The target was the cell division protein ZapA from Erythrobacteraceae.

Target sequence: MSEVKLLIGGREYMVACAEGEEAHVARLGETVDAKLQQLGSNLTARDAQNLLFAALLLADELHEQRGGASVDREEEVKRLRAALQDAEVDAAAARAEIETARRELDELRAKPGAGSPAPDLFRDPGLAPALERFADLLENCAEKLESKAAAH

Starting minibinder sequence: SPSWAELIAELSDSDLALFRDILREIARFIKEMLENPGNPPSKEEIEEFIANLKEKAKNFEGGEAFVKSLEEMLNDLQIILIAYAEQRQ

The two are predicted to dock like this:
Amino acid sequence: MSEVKLLIGGREYMVACAEGEEAHVARLGETVDAKLQQLGSNLTARDAQNLLFAALLLADELHEQRGGASVDREEEVKRLRAALQDAEVDAAAARAEIETARRELDELRAKPGAGSPAPDLFRDPGLAPALERFADLLENCAEKLESKAAAH
Amino acid sequence: SPSWAELIAELSDSDLALFRDILREIARFIKEMLENPGNPPSKEEIEEFIANLKEKAKNFEGGEAFVKSLEEMLNDLQIILIAYAEQRQ
Repeated sequence: MSEVKLLIGGREYMVACAEGEEAHVARLGETVDAKLQQLGSNLTARDAQNLLFAALLLADELHEQRGGASVDREEEVKRLRAALQDAEVDAAAARAEIETARRELDELRAKPGAGSPAPDLFRDPGLAPALERFADLLENCAEKLESKAAAH
Repeated sequence: SPSWAELIAELSDSDLALFRDILREIARFIKEMLENPGNPPSKEEIEEFIANLKEKAKNFEGGEAFVKSLEEMLNDLQIILIAYAEQRQ
């Protein structure tokens, strides 16, 4: 049993292969890397997303070789790429909003019982406006977590 | 303690959907409470609402640290909601 080192997207992978298959496996790695290079400036910071996109490009090419329906493959890949990007942006935004909401909740927890007898109507920045902001943050976070856009 | 961003990144898609649903329930409860300032929920209604969310949190499949952080947030939220409702009494 042999091992081959593949360089894909600037990252090294060690792959076990049968003796005599080293050159073939190396060529497969080059094909995957070439698909990643087609992404160019569209590469994300997430290796898993980039590899998934490369796999989709290869699967689309295989589907066309089998006489699949004529769909503009470049447009379909571009649409899938955009959907994956949008899902990642939404996930990052949701994480940022929940961090903000948690911080605001902590600040509210520290304030109650400070001994202020102010009337409720005049408690700006009292509990009511702060709770409204917290609810809005949670609602925005939930929208970003909508499953239709999730790529996981 | 790890940030929410770190904890959420490890959740499965089903766990993320459950979290989304919990967030929507909290937001809806708060907004309905704020829209009816003359008729705040009772302490008992708030406690029941939070208990129901904690029961839903048992359905998370992973992310034990996330679930603990969520339950801590729910405990703090309960205190704050009760304080709001009592100011309206």

All structures and outcomes described here came from computational predictions of the binding interface, not from measurements.

Round 1 made the edit I30Y in the binder's second helix, where Ile30 lay against the target's Leu131, Phe134 and Ala135. The variant was predicted to bind far more weakly than the starting sequence, which remained the working design. It could not be placed reliably on the target, so the tyrosine's contacts were unknown. A larger ring with a polar hydroxyl probably did not fit the hydrophobic space that isoleucine had filled.

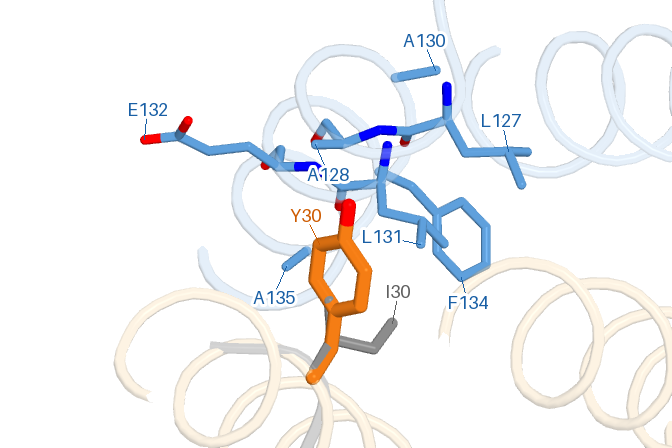
I30Y overlaid on the earlier pose, with the old side chain in gray, the new one in orange and target residues, including Leu131, Phe134 and Ala135, in blue. The close-ups each come from a single predicted structure, whose polar contacts are dashed; the text follows the consensus of the predictions, so the two can differ.

Round 2 tried W4F in the first helix. The binder's Trp4 had rested on the target's Ile98, Glu99 and Arg102, and its backbone had hydrogen-bonded to Glu99. Predicted binding became tighter, and W4F entered the working design. Phe4 touched only Ile98, but the binder's Ala9 and Asp13 gained hydrogen bonds to the target's Arg46 and Asp47, while its Ala5 traded a hydrogen bond to Glu99 for a packing contact. The smaller ring may have let this end of the binder settle differently.

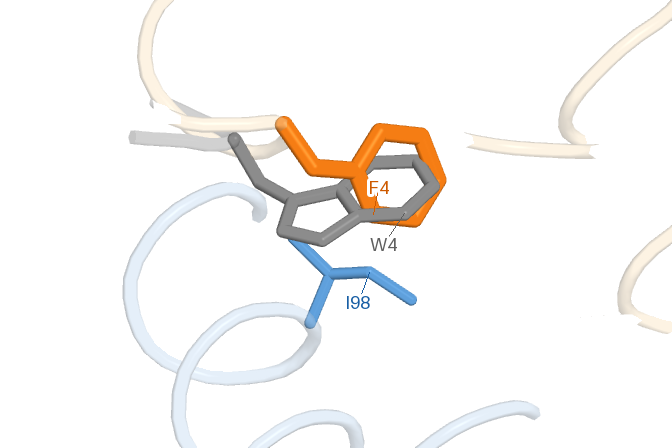
W4F beside the target's Ile98, with the old binder overlaid on the new pose.

Round 3 introduced L81F in the fourth helix, at a leucine that touched the target's Leu131. This variant was predicted to bind more weakly, and the leucine stayed. Phe81 still reached Leu131, but the neighbouring binder residue Ile80 no longer did, and the binder's Met73 came away from the target's Arg102. The bulkier ring may have nudged the helix out of position without finding any new partner of its own.

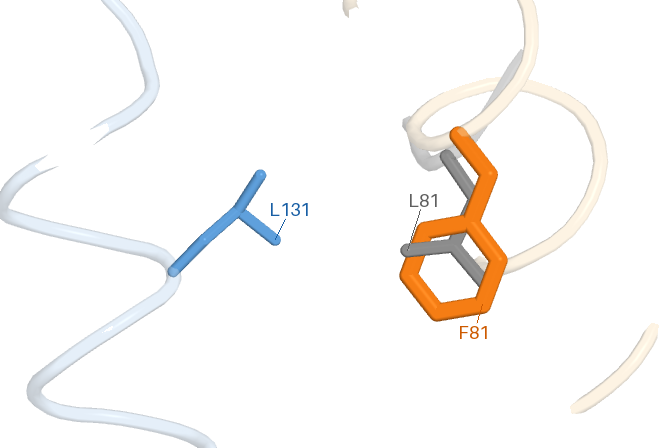
L81F beside the target's Leu131.

Round 4 tested Q87E near the end of the same helix, where Gln87 only grazed the target's Asp124 and Leu127. Predicted binding was essentially unchanged, and the edit was not kept. Glu87 made only a faint contact with Leu127. In this pose the position was probably too loosely engaged for an added negative charge to matter.

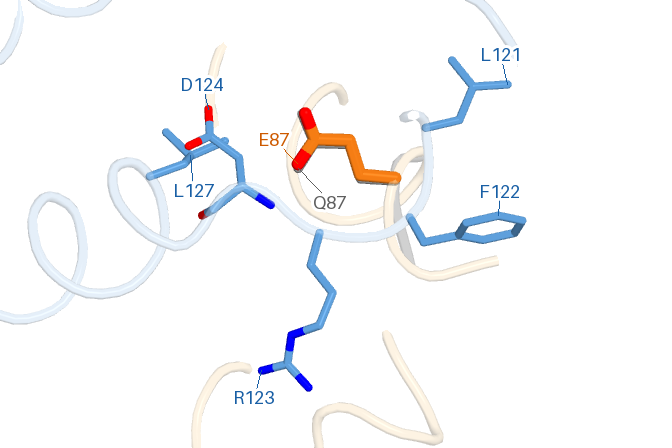
Q87E near the target's Arg123, Asp124 and Leu127.

In round 5 the edit was F19N, in the second helix. The binder's Phe19 had been in contact with the target's Ile98 and Leu145. The prediction was for much weaker binding, so the edit was dropped. No trustworthy arrangement of the complex emerged. Asparagine is small and polar, and it probably could not replace an aromatic ring that bridged hydrophobic side chains from separate stretches of the target.

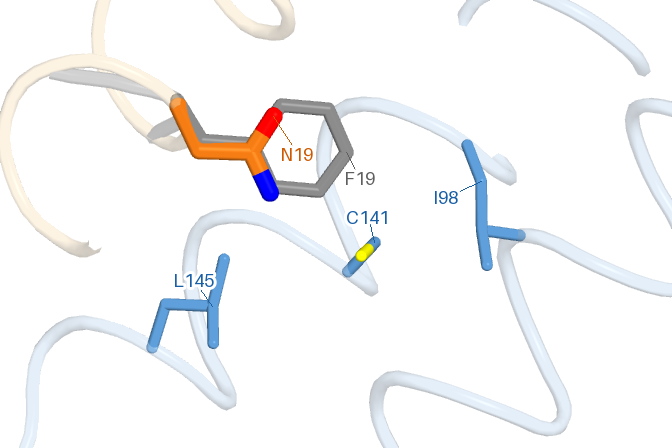
F19N overlaid on the earlier pose, among the target's Ile98, Cys141 and Leu145.

Round 6 made E32D, shortening a second-helix glutamate that had no consistent contact with the target. The variant was predicted to bind about as tightly as the working design and was set aside. Asp32 likewise found no lasting partner, as might be expected when the charge stays the same at an unengaged position. The hydrogen bond from the binder's Ala9 to the target's Arg46 disappeared, suggesting that it contributed little alone.

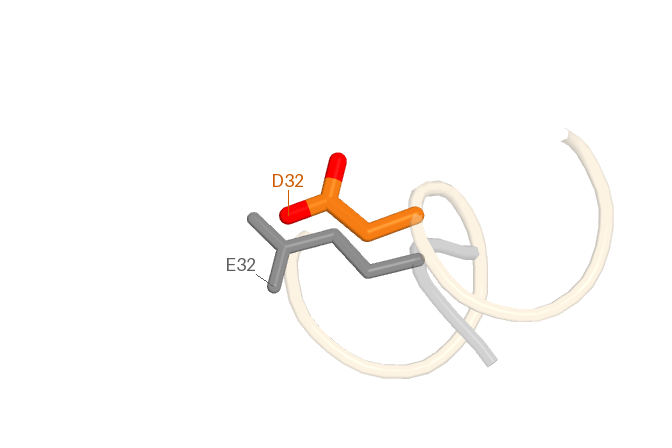
E32D, with no target residue close enough to be drawn.

Round 7 tried L23M at a second-helix leucine that sat against the target's Leu138, Cys141 and Ala142. Computed binding stayed about level, and Leu23 was retained. Methionine reached the same residues, although the binder's Phe19 lost touch with the target's Leu145 and its Asp13 with the target's Asp47. This site appeared to accept another flexible hydrophobic side chain of similar size without benefiting from it.

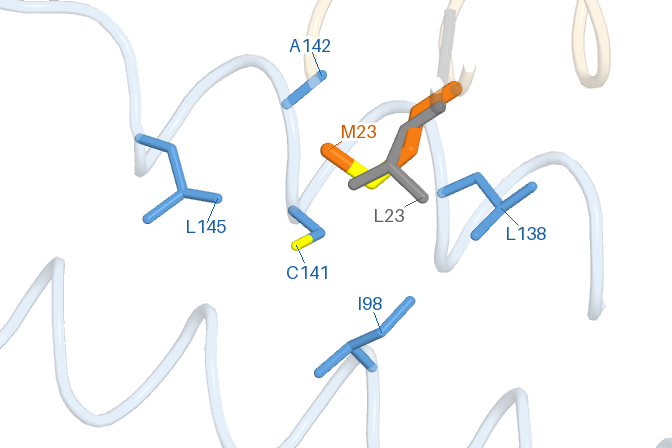
L23M facing the target's Leu138, Cys141 and Ala142.

Round 8 introduced R88H at the end of the fourth helix, where the binder's Arg88 just brushed the target's Asp124 and Ala128. There was no appreciable change in predicted binding, and the working design stood. His88 had no persistent contact with the target. The arginine's marginal contacts had apparently been worth little, and histidine offered nothing in their place.

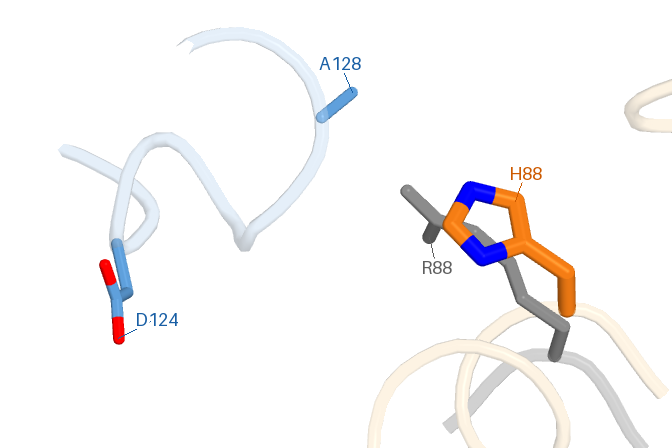
R88H near the target's Asp124 and Ala128.

Round 9 combined F4Y and L11G. The binder's Phe4 had touched the target's Ile98, while Leu11, in the loop after the binder's first helix, had made a backbone hydrogen bond to the target's Arg46. The pair was predicted to bind far more weakly, and neither edit was kept. Tyr4 still touched Ile98, whereas Gly11 had no stable contact, and the binder's Leu23 lost its contact with the target's Ala142. Glycine may have loosened the loop and disturbed the adjoining helices, but a cost from the tyrosine's hydroxyl could not be excluded.

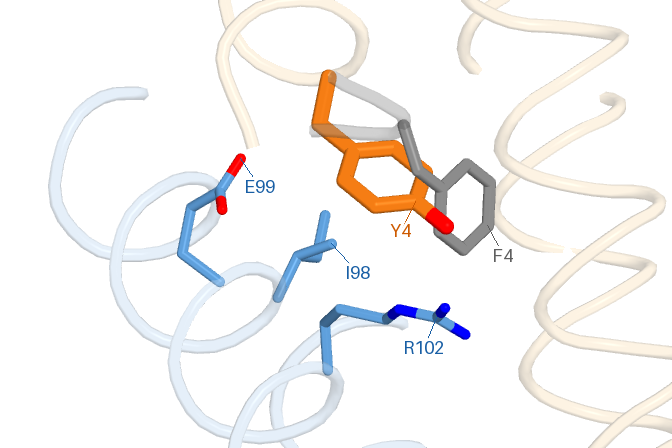
F4Y beside the target's Ile98, Glu99 and Arg102.

Round 10 paired R24F with R88E. In the binder's second helix, Arg24 had leaned on the target's Ala142 and formed a salt bridge with Glu146, while the binder's Arg88 only skimmed the target's Asp124 and Ala128. This variant was predicted to bind more tightly, and both edits joined W4F in the working design.

Phe24 lay across the target's Glu139, Ala142 and Glu143. The binder's new Glu88 formed a salt bridge with the target's Arg123, and its Gln87 now touched Arg123 and hydrogen-bonded to the backbone of Asp124. The ring plausibly covered the alanine and the nonpolar stems of the glutamates, while the new charge pair may have secured the helix end to the target's loop. Neither edit was tested alone, so the credit could not be divided.

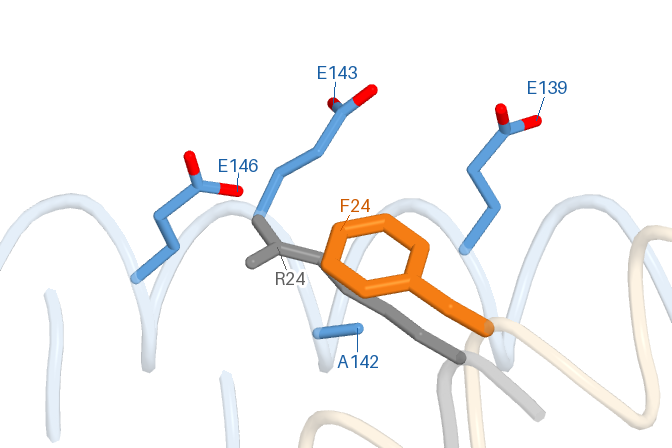
R24F among the target's Glu139, Ala142, Glu143 and Glu146.

Round 11 made D76N in the fourth helix. The binder's Asp76 had formed salt bridges with the target's Arg102 and Arg109 and touched Leu105, but it also sat near the like-charged Asp106. Tighter binding was predicted, and the edit was carried forward.

The binder shifted on the target. Asn76 lay against the target's Ile98 and Arg102 and hydrogen-bonded to the latter. The binder's Phe4 moved from Ile98 to the target's Ala91 and Arg95, and its Ala5 reached the target's Glu88. Removing the charge may have relieved repulsion from Asp106 and freed the helix from its salt bridges to find a better fit. The gain could therefore have come from the whole new pose as much as from the asparagine's own contacts.

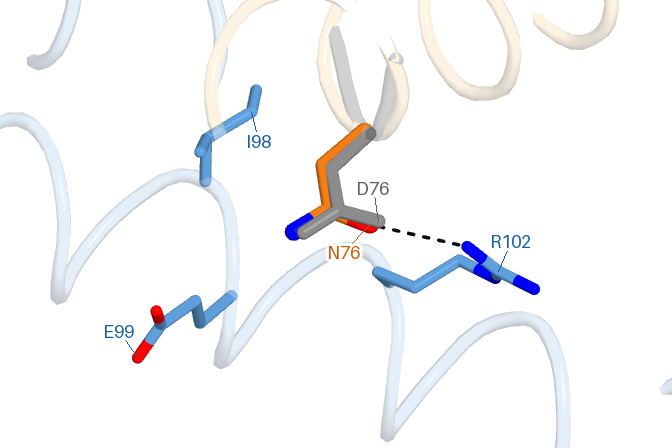
D76N near the target's Ile98, Glu99 and Arg102, with the old binder overlaid on the new pose.

Round 12 tested I80K, one turn further along that helix. The binder's Ile80 was now surrounded by the target's Ile98, Ala101, Arg102, Leu105, Leu127 and Leu131. Predicted binding weakened sharply, and the isoleucine stayed. The pose moved again, with Lys80 lying against the target's Leu105, Leu108 and Ala110 and hydrogen-bonding to the backbones of those leucines. The binder's Phe4 and Ala5 lost their recently gained contacts. Burying a charge in the mostly hydrophobic pocket was probably costly enough to displace the binder.

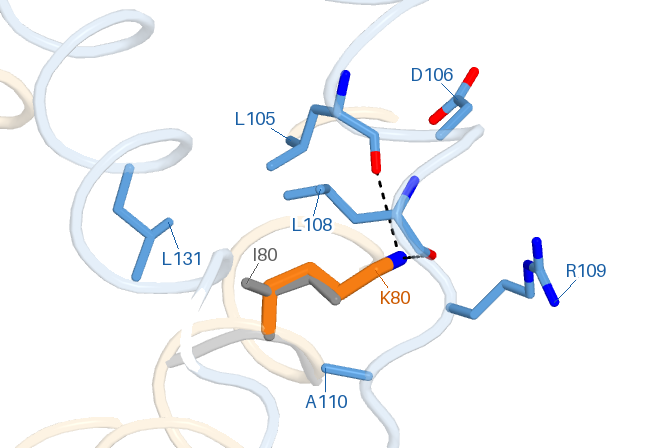
I80K near the target's Leu105, Leu108 and Ala110, with the old binder overlaid on the new pose.

Round 13 brought together I30W and L77E. The binder's Ile30 had touched the target's Leu131, Phe134 and Ala135, and its fourth-helix Leu77 had touched Ile98 and Phe134. The variant was predicted to bind much more weakly and was discarded. It had no dependable pose to inspect. Tryptophan may have crowded the site, as suspected for tyrosine in round 1, and glutamate would have put a charge against hydrophobic side chains. Either edit, or both, could have been responsible.

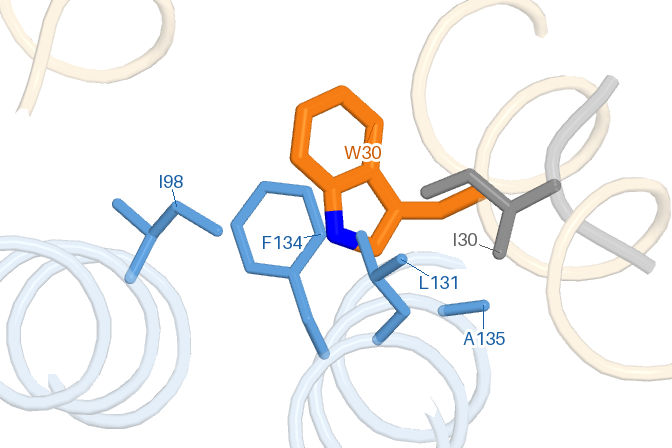
I30W overlaid on the earlier pose, among the target's Ile98, Leu131, Phe134 and Ala135.

Round 14 combined E72F and Q87E, both in the fourth helix. The binder's Glu72 had formed a salt bridge with the target's Arg95, and its Gln87 had rested on the target's Arg123 and Asp124, with a hydrogen bond to the Asp124 backbone. Binding was predicted to be weaker, so the working design was left as it was.

Phe72 touched the target's Glu99 instead, Glu87 only grazed the target's Pro125 and Leu127, and the binder's Glu88 lost its salt bridge to Arg123. Q87E had been neutral in round 4, but that was before the glutamine engaged this loop. Glutamate cannot donate the same hydrogen bond and may have been repelled by Asp124, although losing the salt bridge at position 72 could also have explained the result.

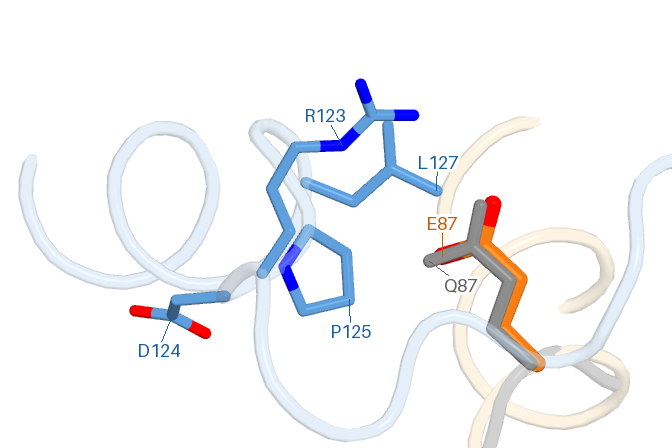
Q87E beside the target's Arg123, Asp124, Pro125 and Leu127.

Round 15 tried K31F with I80W. The binder's Lys31 had touched the target's Ala135 and formed salt bridges with Asp136 and Glu139, while its Ile80 filled the pocket lined by the target's Ile98, Leu105, Leu131 and their neighbours. Far weaker binding was predicted, and both edits were dropped. The complex was too uncertain for new contacts to be assigned. Phenylalanine could not have kept the salt bridges and tryptophan may have overfilled the pocket, but their effects were not separated.

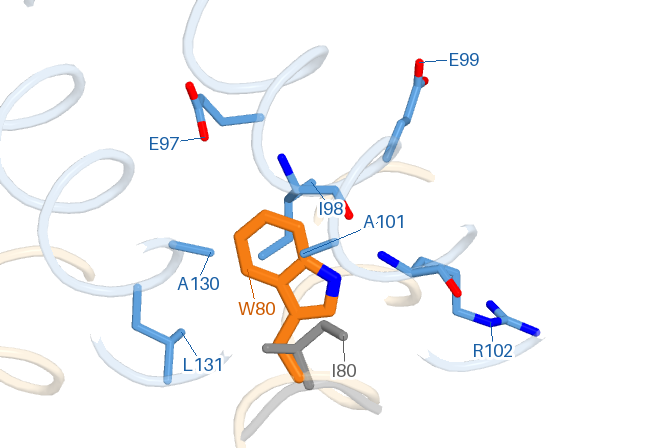
I80W overlaid on the earlier pose, near the target's Ile98, Ala101, Arg102 and Leu131.

The best design overall was the one from round 11, carrying W4F, R24F, D76N and R88E. It had a confidently modelled interface and was predicted to bind far more tightly than the starting minibinder.

Final sequence: SPSFAELIAELSDSDLALFRDILFEIARFIKEMLENPGNPPSKEEIEEFIANLKEKAKNFEGGEAFVKSLEEMLNNLQIILIAYAEQEQ

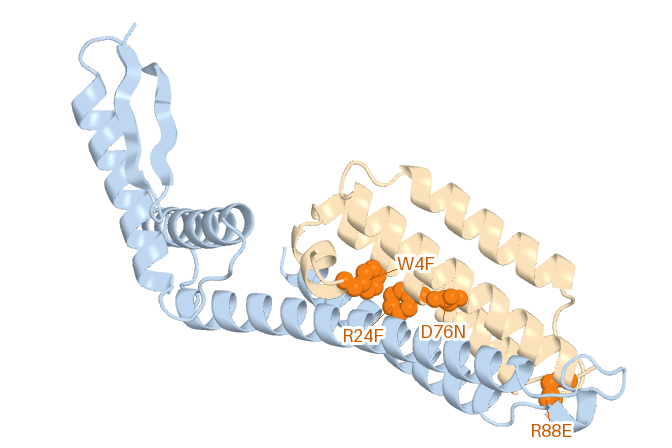
The whole final complex, with the target in pale blue, the binder in pale orange and the side chains that differ from the start as orange spheres.

Against this target, the predictions favored a closely fitted hydrophobic face on the binder's second and fourth helices. The binder's Phe19, Leu23 and Ile30 covered the target from Leu145 to Leu131, while its Leu77, Ile80 and Leu81 met the patch around Ile98, Leu105, Leu131 and Phe134. A large nonpolar side chain suited position 19, leucine or methionine suited 23, and branched aliphatic residues suited 30, 80 and 81. Nearby, phenylalanine was preferred to tryptophan at binder position 4, and neutral asparagine to aspartate at 76.

At the edges, the favored design matched the target's polar groups: the binder's Lys31 met Asp136 and Glu139, its Glu72 met Arg95, and its Gln87 met the backbone of Asp124. The binder's Phe24, over the target's Ala142, and its Glu88, beside Arg123, were favored as a pair. The predictions argued against bulky rings at binder positions 30 and 81, a small polar residue at 19 and a charge at 80. On the less certain evidence of combined edits, they also discouraged glycine at 11, a charge at 77, tryptophan at 80 and giving up the polar contacts at 31, 72 and 87.